Engineer: The target is a GyrI-like small molecule binding domain-containing protein from a Gammaproteobacteria bacterium.

Target sequence: MYLYNWVNGAQGPMVFDVGVVVPDDFDAPPPGLLLRRVGPLKVASLLYVGPFPHETGTGWHELRWEERAREAGHVYTERLYRELYHHFDYTPSGMHQHVVEVQIEIE

Starting minibinder sequence: SLLLLLRGVRVRIRRVPGVEPSDDLGNDYLVIDPNGLLGFRVPPDFTDEQLRRVADAAIAIAMRRLRRVEHDLFGIPEDDPNPRFVVDFRRDQ

Modelled complex:
């Protein structure tokens, strides 16, 4: 969804952070990389299992995902959309089975 | 959790007349901007699905760069299918 808006004349470049979980006592980031302590965020999450590209693989549909969170009594903060990659198939074959957790921050 | 992260990766996909279709979405459409932007120039008639695949390729490029760092630091194989990657996107304001 966000990528769509950028390609179809929405706001400027897509900007994202990409990180990897490291041991809690790691203290030696290479030049150009940062360490960031992330606490548990309060999130609504959706687990996607399947090939890319897919509607859910590029994020949630804003109205549907926000609506589902609201129906469960939650309010999307509109600050953070996150993807957690639990399994990613790097092969060029067309039968990719990725496991991606899509999250939105809630109040 | 503690993250080692590459902050502020910028990706732009533009429809450009004269660009021919290719099946190597990550390499044939990529243009490196002097400021380190991951820029892609794609055929003007790309469908929405084709644009999503280019965007996936951009994310995969960023993850592969970080996977190389992970390998150098911790010895994790670059082709390990169980990444511990987190990708955060800014929401439009």
């Amino acid at each position: 969804m966000y990528l769509y808006n950028w390609v179809n004349g929405a706001q400027g470049p897509m900007v994202f952070d990409v990180g990897v979980v490291v041991p809690d006592d790691f203290d030696a980031p290479p030049p150009g990389l940062l360490l960031r302590r992330v606490g548990p965020l309060k999130v609504a999450s959706l687990l996607y299992v399947g090939p890319f590209p897919h509607e859910t693989g590029t994020g949630w549909h804003e109205l549907r995902w926000e609506e589902r969170a609201r129906e469960a009594g939650h309010v999307y903060t509109e600050r953070l959309y996150r993807e957690l990659y639990h399994h990613f198939d790097y092969t060029p074959s067309g039968m990719h089975q990725h496991v991606v957790e899509v999250q939105i921050e809630i109040e | 959790s503690l993250l080692l992260l590459l902050r502020g990766v910028r990706v732009r996909i533009r429809r450009v007349p004269g660009v021919e279709p290719s099946d190597d979405l990550g390499n044939d459409y990529l243009v490196i901007d002097p400021n380190g932007l991951l820029g892609f120039r794609v055929p003007p008639d790309f469908t929405d699905e084709q644009l999503r695949r280019v965007a996936d390729a951009a994310i995969a490029i960023a993850m592969r760069r970080l996977r190389r760092v992970e390998h150098d630091l911790f010895g994790i194989p670059e082709d390990d299918p169980n990444p511990r990657f987190v990708v955060d996107f800014r929401r439009d304001q």

Analyst: The structures and binding effects here may be plausible, but all are computed and none is measured.

Engineer: What does D88E do? In a binder strand, D88 touches target L80 and forms a salt bridge with R82.

Analyst: Predicted affinity rises, making this mutant the template. E88 keeps those contacts and adds a salt bridge to target R36. Its longer reach probably helps, despite the like charge of target D17 nearby.

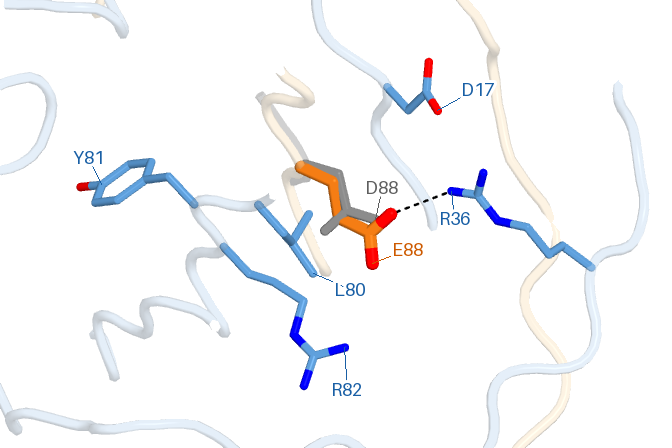
D88E beside target D17, R36, L80 and R82, with the old side chain gray, the new one orange and target residues blue. Only one of the repeated predictions is pictured each time, with dashes for its possible hydrogen bonds; some don't hold up in repeat predictions, and the text doesn't count them.

Engineer: And M63F, in the binder's helix? M63 lies against target F52, Y85 and F88.

Analyst: It ranks worse, so we keep the template. F63 trades target F52 for V18, and binder A60 and A62 lose contacts. The rigid ring may fit this pose less comfortably than flexible methionine.

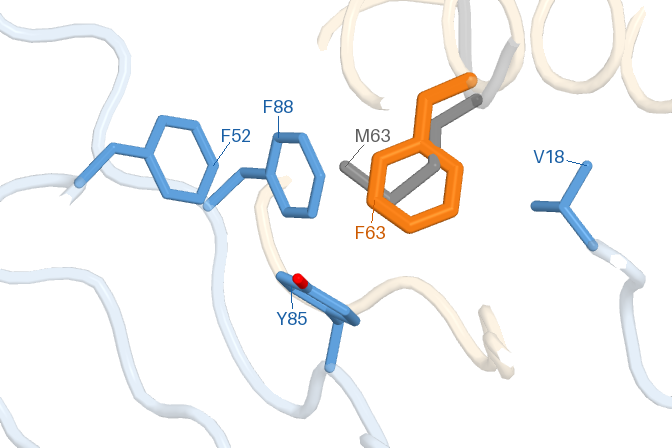
M63F among target V18, F52, Y85 and F88.

Engineer: I59V shortens a helix residue that touches target F16.

Analyst: The ranking hardly moves, and I59 stays. Valine still reaches F16, so the missing methyl group seems dispensable.

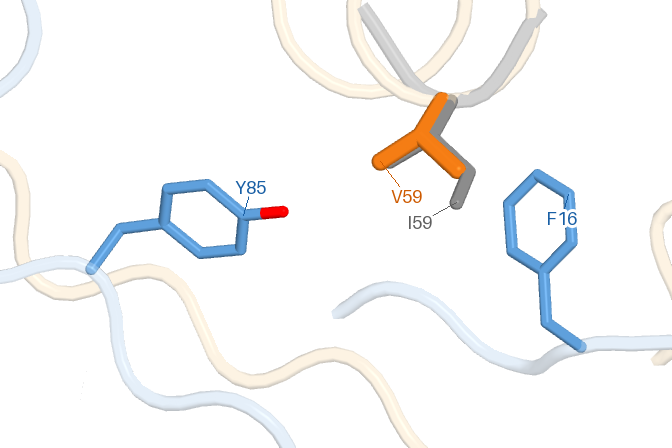
I59V with target F16 and Y85.

Engineer: Suppose we combine L2Q, V9P and M63F. Binder L2 contacts target V22, D24, F26, L35 and R37, while V9 pairs with F16 in the strand. M63 still meets F52, Y85 and F88.

Analyst: The combination is predicted to strengthen binding and becomes the template. The binder's first strand slides along the target, and its L4 takes over L2's backbone bond to V22. Q2 moves to target R37, G39 and P40, P9 only grazes F16 through V18, and F63 meets V18, Y85 and F88. The new strand alignment may explain the gain, but no single substitution can be credited, and M63F alone ranks worse.

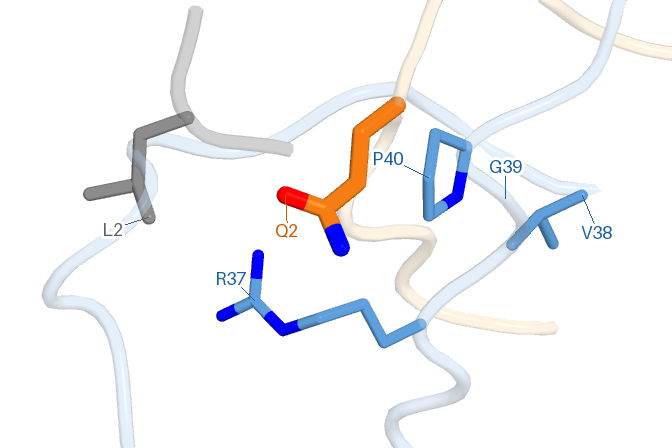
L2Q near target R37, V38, G39 and P40, with the old binder laid onto the new pose.

Engineer: What about L4S, R10L and L51R together? L4 now rests against target V22, D24, L35 and R37, R10 has a salt bridge to D17, and L51 touches M14.

Analyst: Predicted affinity falls steeply, and none is kept. The pose moves, S4 has no lasting contact, L10 just brushes target Q97, and R51 hydrogen-bonds to the backbone of target N5. Losing hydrophobic anchors and a charge pair could all contribute.

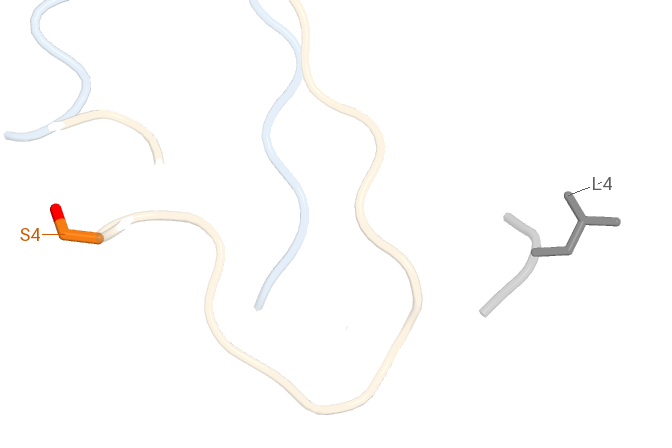
L4S with the old binder laid onto the new pose, where no target residue is close enough to be drawn.

Engineer: Does F85Y matter? Binder F85 touches target V20 and pairs with target Y85 through the backbone.

Analyst: It scores level with the template, which stands. Tyrosine preserves both interactions, and its hydroxyl finds no evident partner.

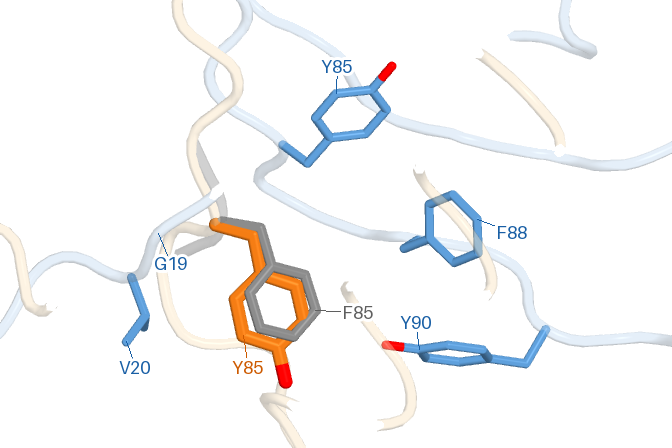
F85Y near target V20, Y85 and Y90.

Engineer: How does P83T fare? That binder loop proline leans on target H87 and F88.

Analyst: This mutant scores above the template and replaces it. T83 hydrogen-bonds to the backbone of target Y85, H86 and H87, although binder P81 loses its bond to H87. Threonine offers a hydroxyl and a backbone NH, both absent in proline, which probably suits this stretch of available backbone.

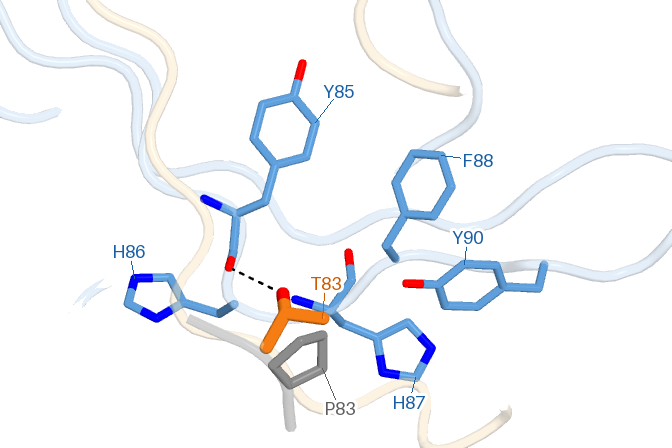
P83T alongside target Y85, H86, H87 and F88.

Engineer: V86Y enlarges a strand residue that touches target R82 and bonds to the G19 backbone.

Analyst: Predicted affinity is essentially unchanged, so V86 stays. The ring adds contact with target V18, G19 and V20, while binder R7 loses its salt bridge to D17. These effects may cancel.

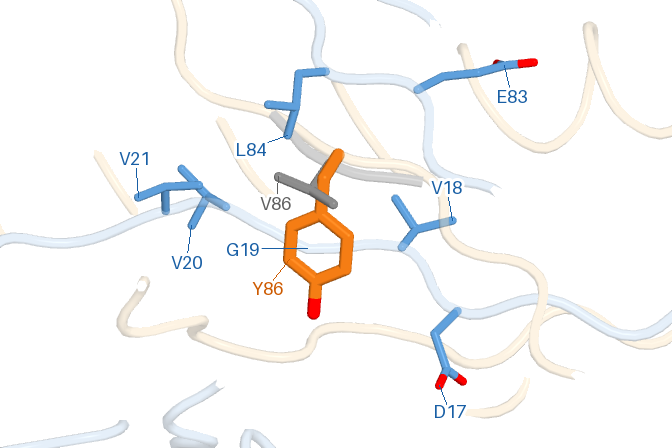
V86Y with target D17, V18, G19 and V20.

Engineer: Consider R91F. This loop arginine contacts target W6 and R79 and forms a salt bridge with E78.

Analyst: That is predicted to weaken binding, and we leave it out. F91 touches target L3, E78, R79 and Y81, but loses the salt bridge, as does binder R52 with target E83. Added nonpolar contact apparently cannot replace those charge pairs.

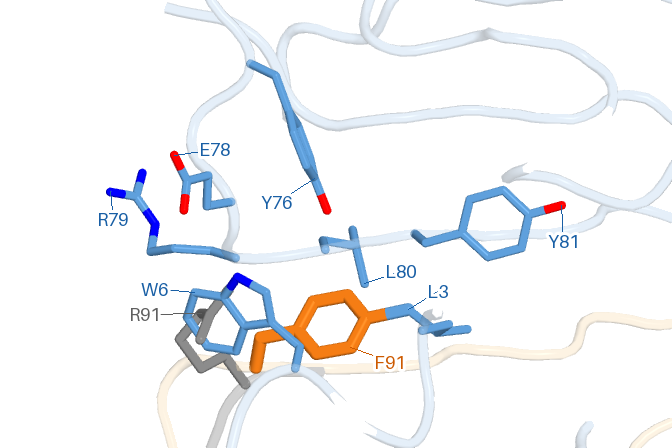
R91F among target L3, W6, E78, R79 and Y81.

Engineer: What happens with R52L, F63L and F85N combined? R52 meets target Y4, W60 and E83; F63 meets V18, Y85 and F88; and F85 touches V20.

Analyst: The mutant ranks far worse, leaving the template in place. The pose shifts, and the first strand slips back toward its starting alignment. L52 touches target L3, V7 and H61 with no salt bridge, L63 loses F88, and N85 retains only its backbone pairing. Lost charge and aromatic packing are plausible causes, but their shares cannot be separated.

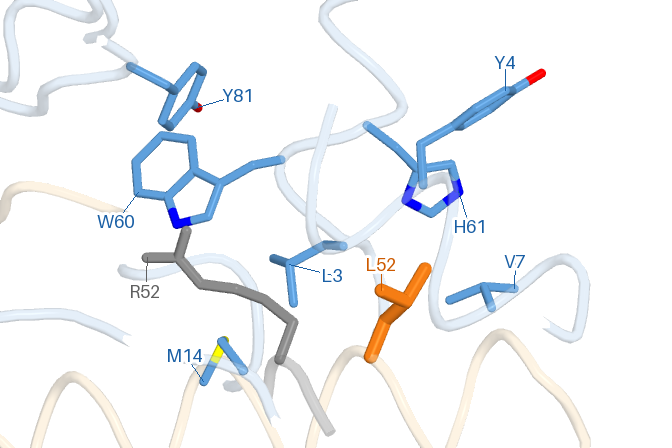
R52L near target L3, Y4, V7, W60 and H61.

Engineer: L5D puts a charge in the first strand, where binder L5 touches target V21 and V38 and bonds to the R36 backbone.

Analyst: There is no clear change in rank, and L5 remains. Aspartate loses the side-chain contacts but preserves the backbone bond, suggesting that strand pairing matters more here.

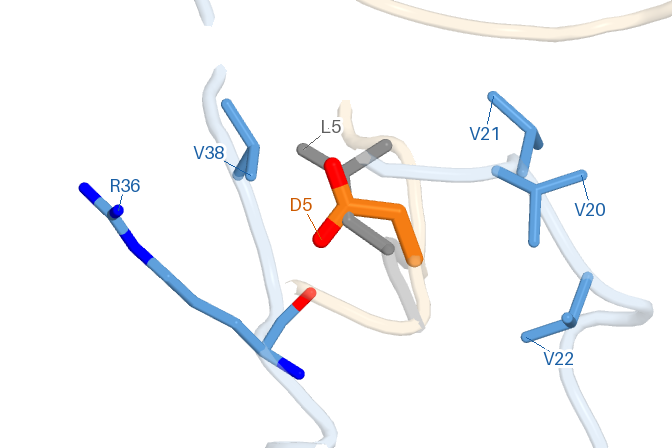
L5D near target V21, R36 and V38.

Engineer: And reversing a charge with R90E? Binder R90 touches target L80 and sits near the positive R36.

Analyst: Predicted affinity holds steady, so the template does too. E90 keeps L80 and forms a salt bridge with R36, while binder T83 loses its bond to H87. Why the better charge match brings no gain is unclear.

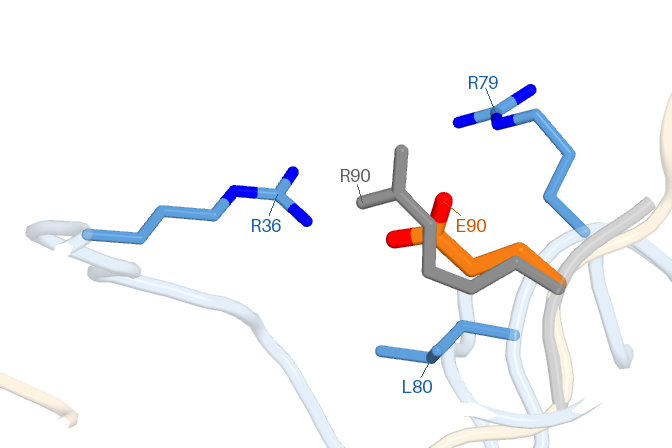
R90E with target R36, R79 and L80.

Engineer: R7M removes a binder strand arginine that pairs with target D17 but also lies close to R36.

Analyst: The two score about the same, and R7 is retained. Methionine touches target D17, G19 and R36 and preserves the backbone bond to L34. Losing an attraction and a repulsion together may even out.

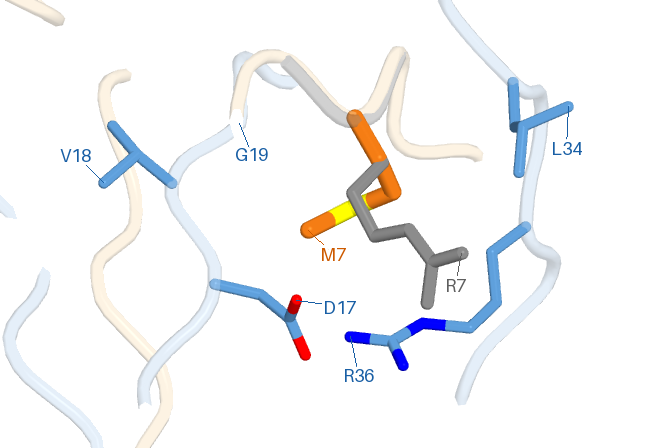
R7M among target D17, G19, L34 and R36.

Engineer: What of F74R? In the binder's helix, F74 rests on target V22, P23 and F26.

Analyst: It ranks alongside the template and is not adopted. Arginine loses V22 but still reaches P23 and F26, perhaps because its long hydrocarbon stem can stand in for the ring.

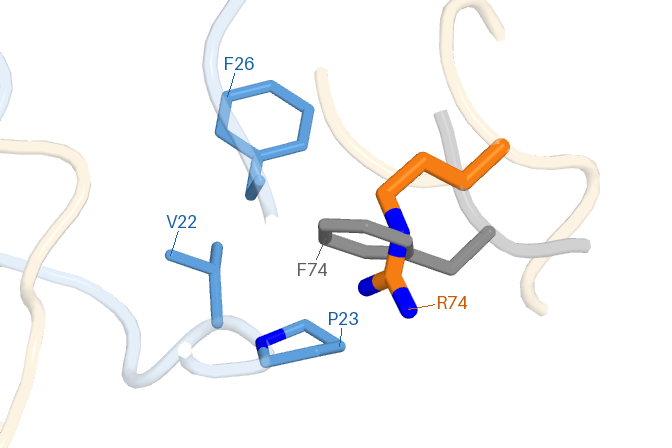
F74R beside target V22, P23 and F26.

Engineer: Take R52Y alone, replacing the helix arginine that contacts target Y4 and W60 and pairs with E83.

Analyst: It scores below the template, so R52 stays. Tyrosine gives up all those partners and touches target M14 instead. Like leucine earlier, it cannot form the salt bridge, which suggests this site favors a long, positive side chain.

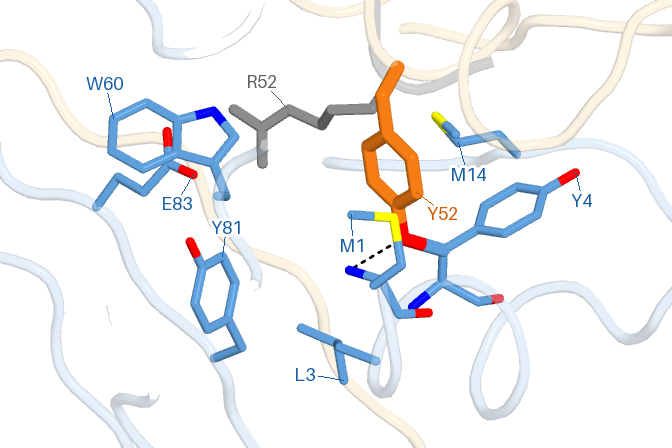
R52Y near target Y4, M14, W60 and E83.

Engineer: How about D56P? This helix aspartate touches target F52 and hydrogen-bonds to H54 and W60.

Analyst: Predicted affinity falls sharply, and the substitution is dropped. P56 still touches F52 and H54, but the hydrogen bonds disappear and the pose shifts, again toward the starting strand alignment. Proline may also distort the helix, so the lost bonds need not be the whole cause.

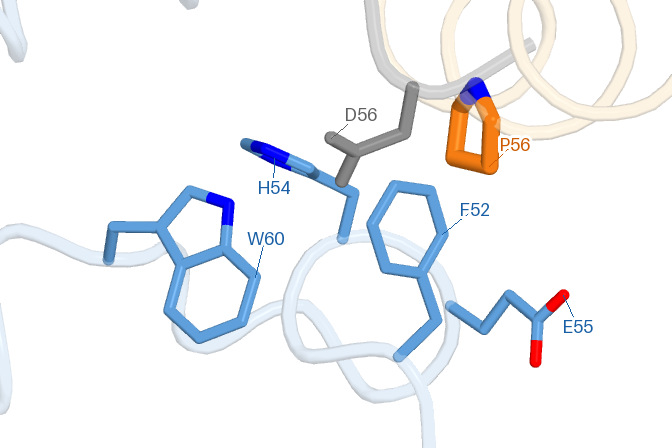
D56P with target F52, H54 and W60.

Engineer: Which design is best overall?

Analyst: The template carrying L2Q, V9P, M63F, P83T and D88E. It ranks far better than the start, and its interface is predicted with confidence.

Final sequence: SQLLLLRGPRVRIRRVPGVEPSDDLGNDYLVIDPNGLLGFRVPPDFTDEQLRRVADAAIAIAFRRLRRVEHDLFGIPEDDPNTRFVVEFRRDQ

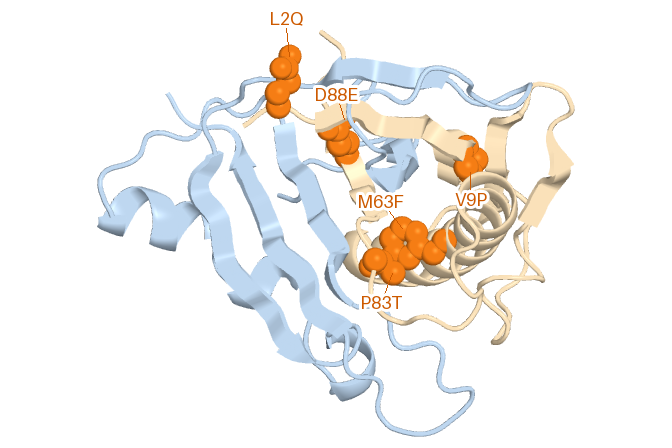
The whole final complex, with the target pale blue, the binder pale orange and side chains that differ from the start as orange spheres.

Engineer: So what does this target want from a binder?

Analyst: The predictions favor backbone pairing along target M14 through V22, L34 through V38, and Y81 through Y85, supplied by the binder's first strand and its strand from 85 to 90. Hydrophobic side chains accompany that pairing: binder L4 and L6 around target V22 and L35, and F63, V87 and F89 around F16, V18 and Y85. Their individual importance is less certain.

The clearest preferences are polar. The models favor threonine at binder 83 for the target backbone around H86, glutamate at 88 near R82, arginine at 52 for E83, arginine at 91 for E78, and aspartate at 56 for H54 and W60. Binder positions 5, 7, 59, 74, 85, 86 and 90 tolerate the single substitutions tried, without gain.

The predictions argue against aromatic replacements for R52 or R91, proline at 56, and combinations that strip away hydrophobic anchors and salt bridges together. Extra contacts alone do not ensure a better rank, and a substitution that ranks worse by itself can still belong to a better combination.